Biochemist: What are we starting from, and how does it sit? The target is the small subunit of a Saccharopolyspora 3-phenylpropionate/cinnamic acid dioxygenase, and the design is a 94-residue minibinder.

Target: MSTAEVRAEVEDLLAAYALGYDEGDPELIAECFTADAELSLEVGGEEPAGPFRGREAIVEMMRATARSQSDRRRHVLTNLVLQHEGDRARARCYLTLFAVADGALRAVTTGDYLTEMHRTEQGWRLTRLRIRLDLPY

Starting binder: SDGMTPEEREKEKAKLSRIIKELEEEMAKYDPEKQELFKIAIKFAKDLRDDKVEKPPGLRKAAKELKDKATEETKELQEFLVNLLKVMLFGDPF

Predicted starting complex, target first:
Amino acid sequence: MSTAEVRAEVEDLLAAYALGYDEGDPELIAECFTADAELSLEVGGEEPAGPFRGREAIVEMMRATARSQSDRRRHVLTNLVLQHEGDRARARCYLTLFAVADGALRAVTTGDYLTEMHRTEQGWRLTRLRIRLDLPY
Amino acid sequence: SDGMTPEEREKEKAKLSRIIKELEEEMAKYDPEKQELFKIAIKFAKDLRDDKVEKPPGLRKAAKELKDKATEETKELQEFLVNLLKVMLFGDPF
Repeated sequence: MSTAEVRAEVEDLLAAYALGYDEGDPELIAECFTADAELSLEVGGEEPAGPFRGREAIVEMMRATARSQSDRRRHVLTNLVLQHEGDRARARCYLTLFAVADGALRAVTTGDYLTEMHRTEQGWRLTRLRIRLDLPY
Repeated sequence: SDGMTPEEREKEKAKLSRIIKELEEEMAKYDPEKQELFKIAIKFAKDLRDDKVEKPPGLRKAAKELKDKATEETKELQEFLVNLLKVMLFGDPF
């Protein structure tokens, strides 16, 4: 598989994650991760959260926090840089988070994703997602 | 933290109230031993909403209480609740 083909599939994977979270679709989120995946969160000036170990722990945390959300969020991922070797890939991209609430659109925060991925029979899946936000939401 | 506008603080209090309700509803599904862990998390969220604690020291105290209360059988829930409280303070940063 060429690097260009891997890039396209990795972009689809990251888009599925962002859409799954923004649209409240835990099944779509779960399909983005391998069973033993890890997720961690770093926010400038705050204590880190995680690592959340395993697909089930990741999805359960996202479900728990999404139910309290009162805004409509848009995770916009850009500037993807990919490195690929066989069935493994690493990627970095920027996050720009927008939110709509009370009739207003705001840029909430920025950050980046550091990802590790593995190719499975079902396609590319996240084995590690490190979210680094510049500001808390 | 203390740099919030009054409007931002009211939105935070409303979010905390929703989280407290969700935790209370989820707690009811568990046995009494696990409910004791939920009560610690709920108390911290209520104290934060009611301006009775500051975020960093309040979180450290709640995390310690959760760790001290947990058993081998409830360790996974204790870890989940500590991380939930952190995510709540980050403003749901996923």

Structural biologist: The structures and outcomes here are all model predictions, untested by experiment. The binder's fourth helix lies against target Phe52, Met61 and the loop around Ala49. Its first helix meets target Arg67 and Ser68, while its tail, residues 92 to 94, reaches target Tyr21 and Arg73.

Biochemist: What does Phe90Leu do in the binder's fourth helix?

Structural biologist: Phe90 touches target Val43, Glu46 and Ala49, with a backbone hydrogen bond to Tyr137. Predicted affinity hardly moves, so the start remains the running best. Leucine still reaches Val43 and Glu46, suggesting the ring is dispensable.

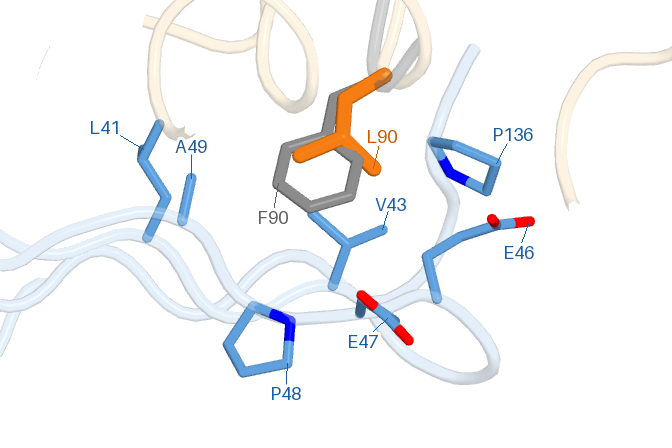
Phe90Leu, old side chain gray and new orange, with target Val43, Glu46 and Ala49 in blue. Here and below, any dashes link polar atoms that lie close in one sampled model; the text goes by what most predictions agree on, which may be fewer bonds.

Biochemist: And Phe94Val, at the tail's tip?

Structural biologist: Phe94 contacts target Tyr21, Leu39, Leu41, Phe52, Met61 and Met62, and its backbone bonds to His75. The change is predicted to improve binding greatly and is carried forward. Valine keeps only Tyr21, but binder Phe80 and Val87 gain contact with target Phe52. A smaller tip may let the fourth helix settle better.

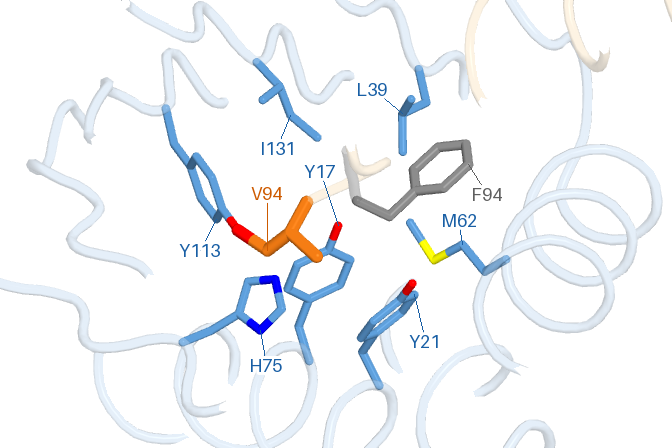
Phe94Val with target Tyr21, Leu39, Met62 and His75.

Biochemist: What about Glu25Ser + Phe80Gly?

Structural biologist: Glu25, in the first helix, forms a salt bridge with target Arg67; Phe80, in the fourth, covers target Phe52, Ala57, Glu60 and Met61. The pair ranks far worse, and the model cannot place the binder reliably. Losing the ring is a plausible cause, but this trial cannot separate the changes.

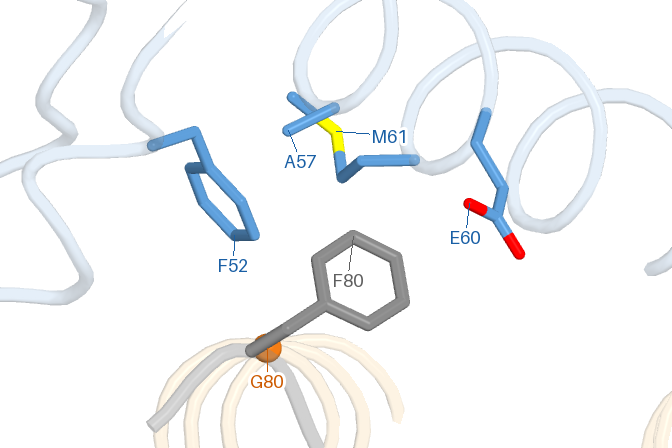
Phe80Gly overlaid on the earlier pose, with target Phe52, Ala57, Glu60 and Met61.

Biochemist: How does Lys86Leu fare?

Structural biologist: From the fourth helix, Lys86 hydrogen-bonds to the target's Pro48 backbone and rests against Ala49. The modelled interaction gets much weaker. Leucine retains Ala49 but offers neither a side-chain hydrogen bond nor a positive charge, which probably matters beside this acidic loop.

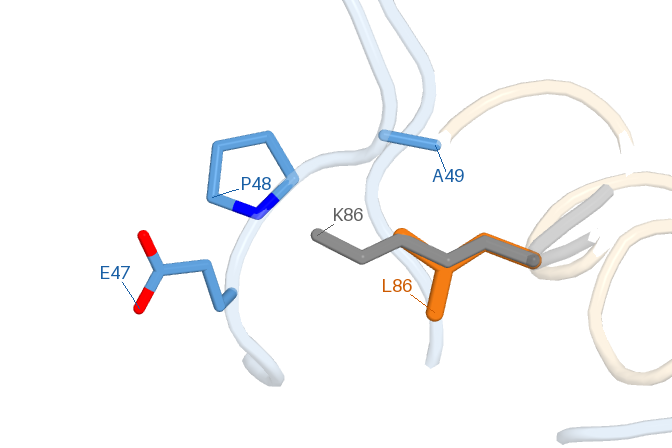
Lys86Leu with target Glu47, Pro48 and Ala49.

Biochemist: And Val87Trp, next door?

Structural biologist: Val87 nestles against target Phe52, Met61 and Thr65. With tryptophan, the design is far less likely to bind, by the model. No dependable pose emerges, perhaps because the large ring cannot fit.

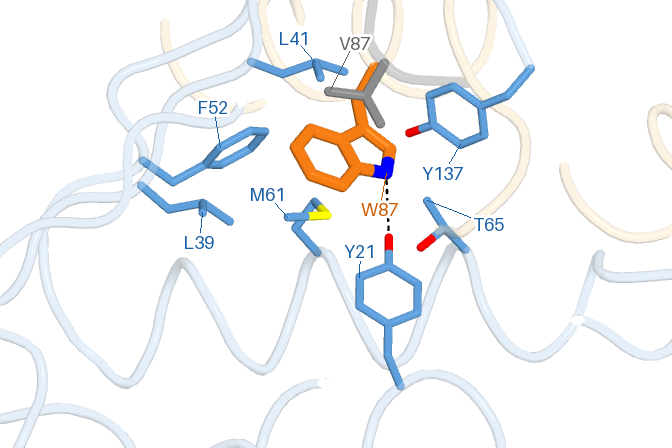
Val87Trp with target Phe52, Met61 and Thr65.

Biochemist: What happens with Phe80Leu?

Structural biologist: This replaces the ring lying over target Phe52 and Met61. Predicted affinity decreases sharply, and the binder's placement becomes uncertain. Hydrophobicity alone seems insufficient; the patch may need a broad aromatic face.

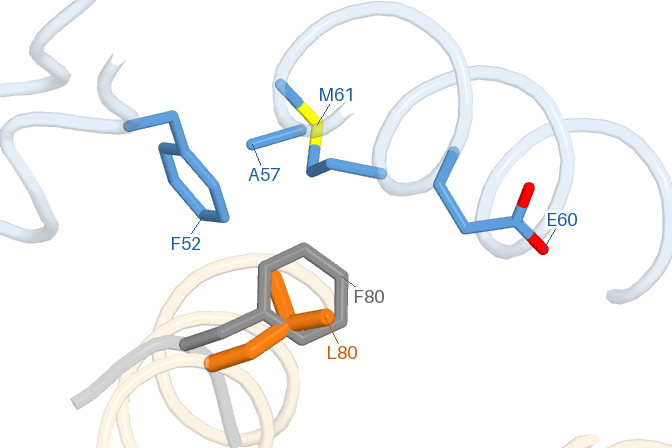
Phe80Leu with target Phe52, Ala57, Glu60 and Met61.

Biochemist: What about Lys86Ile?

Structural biologist: Again the lysine's contacts with target Pro48 and Ala49 are at stake. The variant ranks far worse and has no trustworthy pose. Like leucine, isoleucine presumably lacks the charged tip this loop favors.

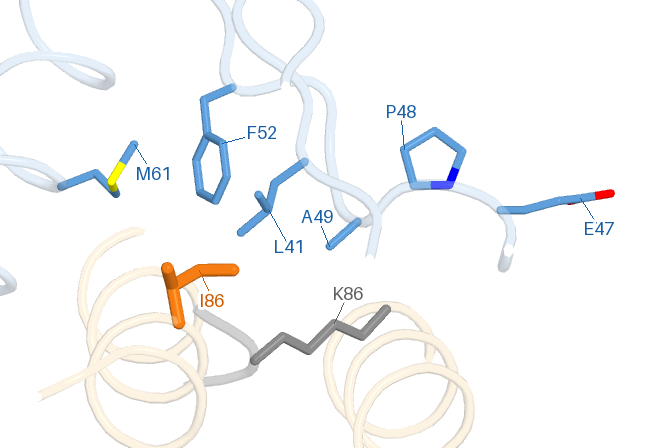
Lys86Ile with target Glu47, Pro48 and Ala49.

Biochemist: And Phe90Tyr + Val94Leu?

Structural biologist: Phe90 now meets target Glu46 and the Tyr137 backbone, while Val94 touches Tyr21. Together the changes are predicted to impair binding. Tyrosine preserves its predecessor's contacts, whereas leucine finds no stable partner. That points toward the tail, without isolating it.

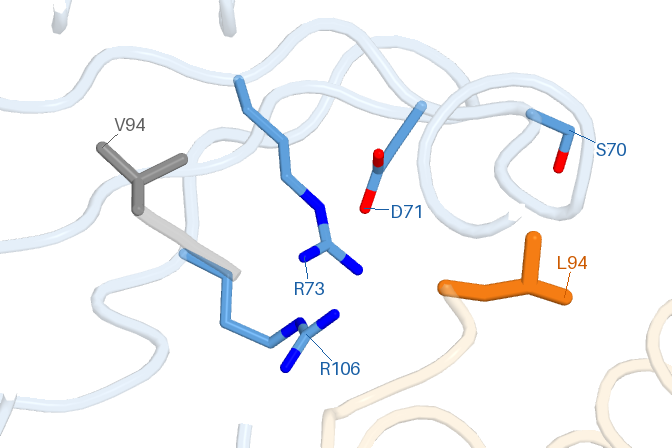
Val94Leu, the old binder overlaid on the new pose, with target Ser70, Asp71, Arg73 and Arg106.

Biochemist: How does Val87Leu compare?

Structural biologist: Valine's target neighbors are Phe52, Met61 and Thr65. The modelled interaction gets weaker. Leucine trades Thr65 for Leu41, and binder Lys86 loses its bond to target Pro48. Taken with tryptophan, this suggests limited room.

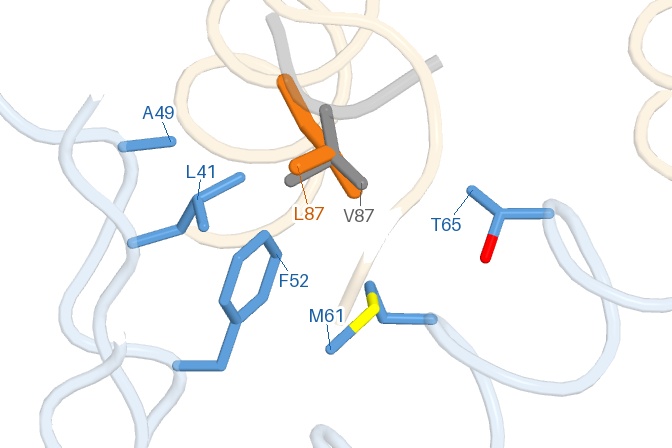
Val87Leu with target Leu41, Phe52, Met61 and Thr65.

Biochemist: What does Gly91Asn do?

Structural biologist: Gly91, ending the fourth helix, only grazes target Leu41, Leu133 and Tyr137. The ranking is essentially unchanged, so glycine stays. Asparagine adds packing and a backbone bond with Tyr137, possibly offset by binder Lys86 losing its bond to target Pro48.

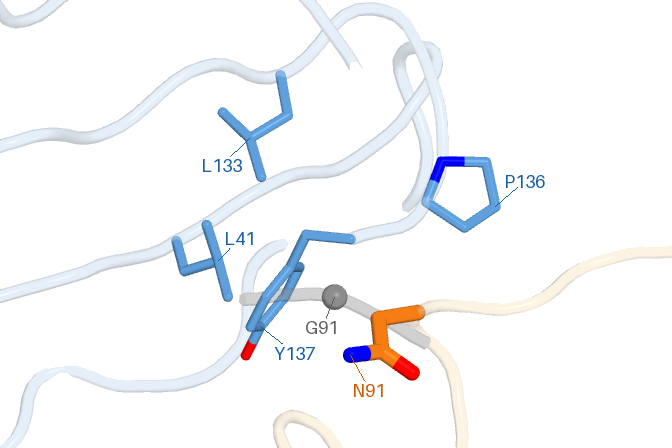
Gly91Asn with target Leu41, Leu133 and Tyr137.

Biochemist: And Phe80Ala + Leu84Arg?

Structural biologist: Both original residues touch target Met61, with Phe80 also covering Phe52, Ala57 and Glu60. Predicted affinity decreases steeply, leaving no reliable pose. Removing the ring or putting a charge against this hydrophobic patch could each be responsible.

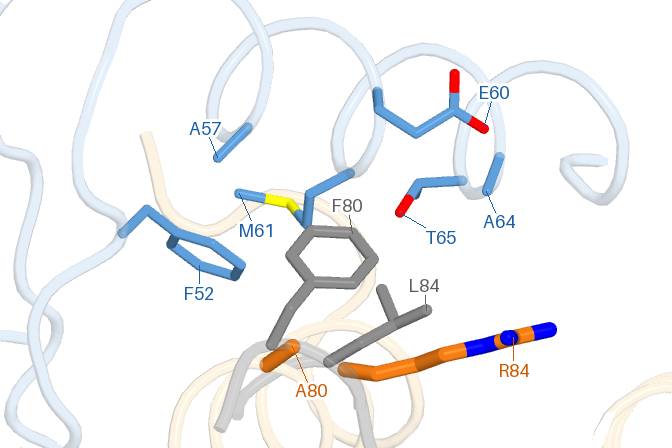
Phe80Ala + Leu84Arg with target Phe52, Met61 and Ala64.

Biochemist: What about Lys86Gln?

Structural biologist: Lysine bonds to target Pro48 and leans on Ala49. Glutamine is predicted to impair binding severely, although it keeps Ala49 and hydrogen-bonds to the target's Glu47 backbone. Leucine, isoleucine and glutamine are all neutral, so charge is the likely missing ingredient.

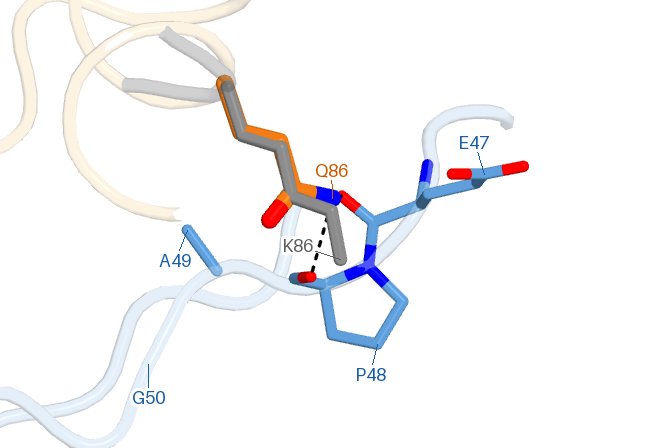
Lys86Gln with target Glu47, Pro48 and Ala49.

Biochemist: How does Phe90Leu behave with Val94 present?

Structural biologist: Here the phenylalanine contacts target Glu46 and Tyr137. The variant ranks about level and is not kept. Leucine shifts to target Leu41 and Val43, apparently an even exchange.

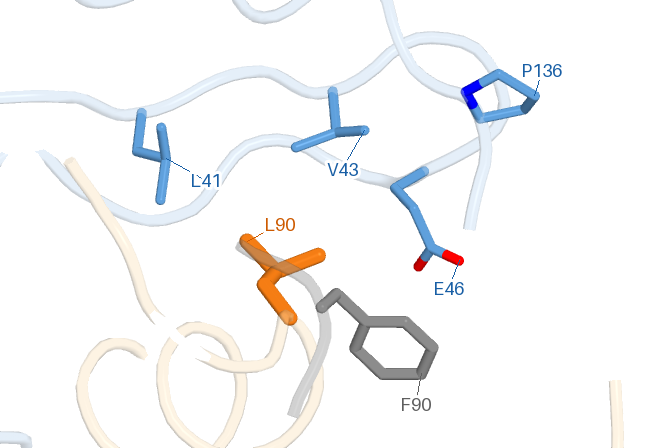
Phe90Leu with target Leu41, Val43 and Glu46.

Biochemist: And Asn83Val?

Structural biologist: Asn83, in the fourth helix, hydrogen-bonds to the target's Gly50 backbone and sits against Phe52. By the model, the variant is much less likely to bind, and its position is unresolved. Valine's side chain cannot make that bond, which may anchor the helix.

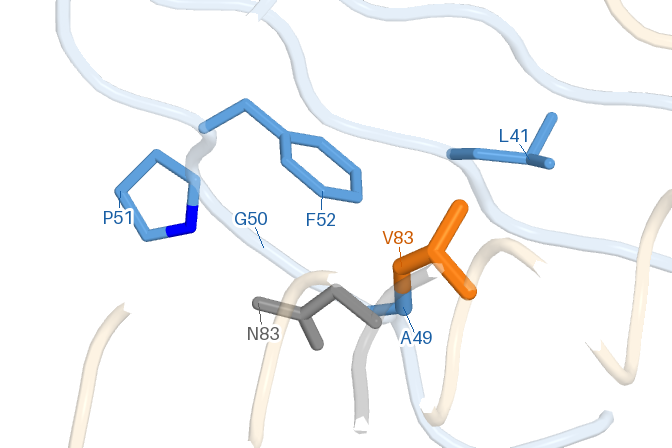
Asn83Val with target Gly50, Pro51 and Phe52.

Biochemist: What does Glu22Val do in the first helix?

Structural biologist: Glu22 forms salt bridges with target Arg63 and Arg67. Predicted affinity increases, making this the running best. Valine fits against target Ala64, Arg67 and Ser68, while binder Glu26 picks up a bridge to Arg67. Compact packing, with a neighbor supplying the charge, seems to outweigh the lost bridges, including binder Lys11's to target Asp102.

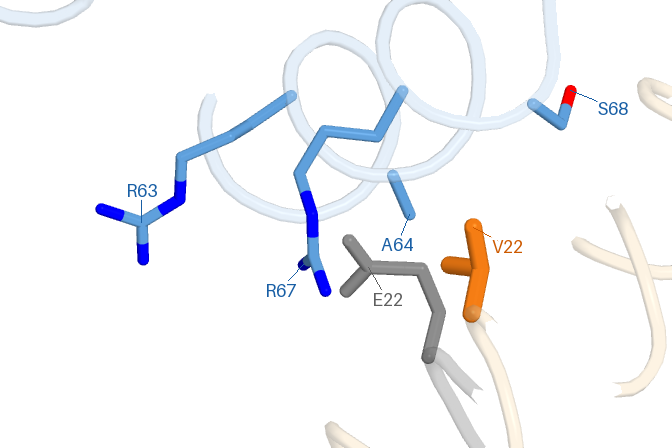
Glu22Val with target Arg63, Ala64, Arg67 and Ser68.

Biochemist: And Arg60Tyr + Phe90Trp?

Structural biologist: Binder Arg60, in the third helix, has no consistent target partner; Phe90 lies against target Tyr137. The modelled interaction holds steady, and neither change is kept. Tyrosine merely brushes target Glu47 and tryptophan meets Glu46, so the larger ring apparently adds little.

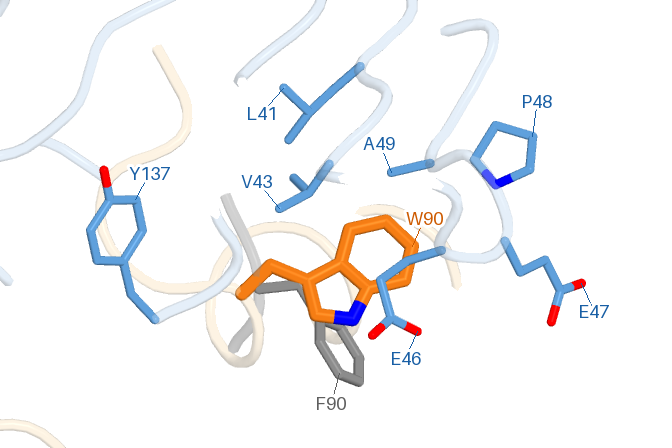
Phe90Trp with target Val43, Glu46 and Tyr137.

Biochemist: What about Glu26Asp + Pro93Ala?

Structural biologist: Glu26 pairs with target Arg67 but lies near the like-charged Glu60. Pro93 touches target Leu97, Thr109 and Leu133. The combination ranks better and is carried forward. Aspartate keeps the bridge without approaching Glu60, and alanine retains only Leu133. Binder Asp92 adds contacts with target Arg73 and Tyr137, as does Val94 with Met62. Less repulsion, a freer tail or both could explain it.

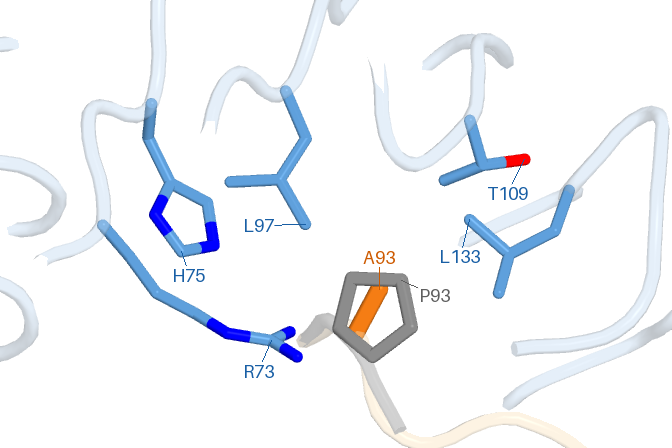
Pro93Ala with target Leu97, Thr109 and Leu133.

Biochemist: How does Val94Tyr fare?

Structural biologist: Val94 now sits among target Tyr21, Met61, Met62 and Ile131, its backbone bonded to Tyr17 and Tyr113. Predicted affinity decreases. Tyrosine makes no lasting contact, and binder Asp92 loses its backbone bond to target Arg73. Bulk probably displaces the tail.

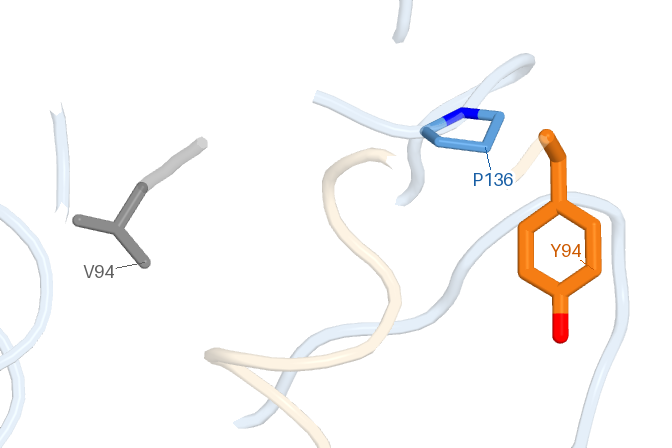
Val94Tyr, the old binder overlaid on the new pose, with target Pro136.

Biochemist: And Asp92Asn?

Structural biologist: Asp92 hydrogen-bonds to target Gln69, touches Tyr137 and forms a salt bridge with Arg73. The ranking barely shifts, so aspartate stays. Asparagine keeps the backbone bond to Arg73 and reaches target Val108 and Thr109, perhaps compensating for the lost charge.

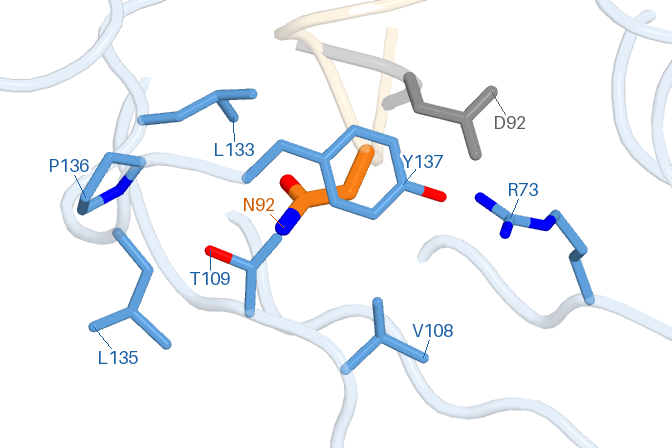
Asp92Asn with target Arg73, Val108, Thr109 and Tyr137.

Biochemist: Which design ranks best overall?

Structural biologist: The one carrying Glu22Val + Glu26Asp + Pro93Ala + Phe94Val. It ranks far better than the start, with a confidently predicted interface.

Its sequence: SDGMTPEEREKEKAKLSRIIKVLEEDMAKYDPEKQELFKIAIKFAKDLRDDKVEKPPGLRKAAKELKDKATEETKELQEFLVNLLKVMLFGDAV

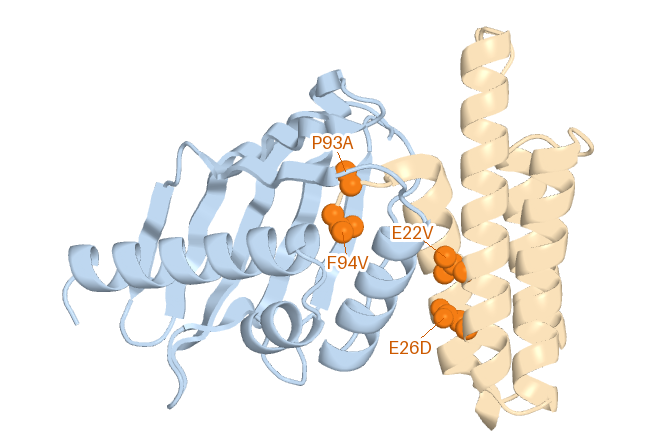
The whole final complex, target pale blue and binder pale orange, with side chains that differ from the start as orange spheres.

Biochemist: So what does this target want from a binder?

Structural biologist: The predictions favor an interface carried by the fourth helix: aromatic Phe80 over target Phe52 and Met61, Asn83 bonding to the target's Gly50 backbone, positive Lys86 pairing with target Glu47, and compact Val87. They also favor valine at binder positions 22 and 94, and Asp26 together with Ala93. Positions 90 to 92 appear more tolerant. They argue against extra bulk at 87 or 94, shrinking 80, neutralizing 86, or removing the hydrogen-bonding side chain at 83.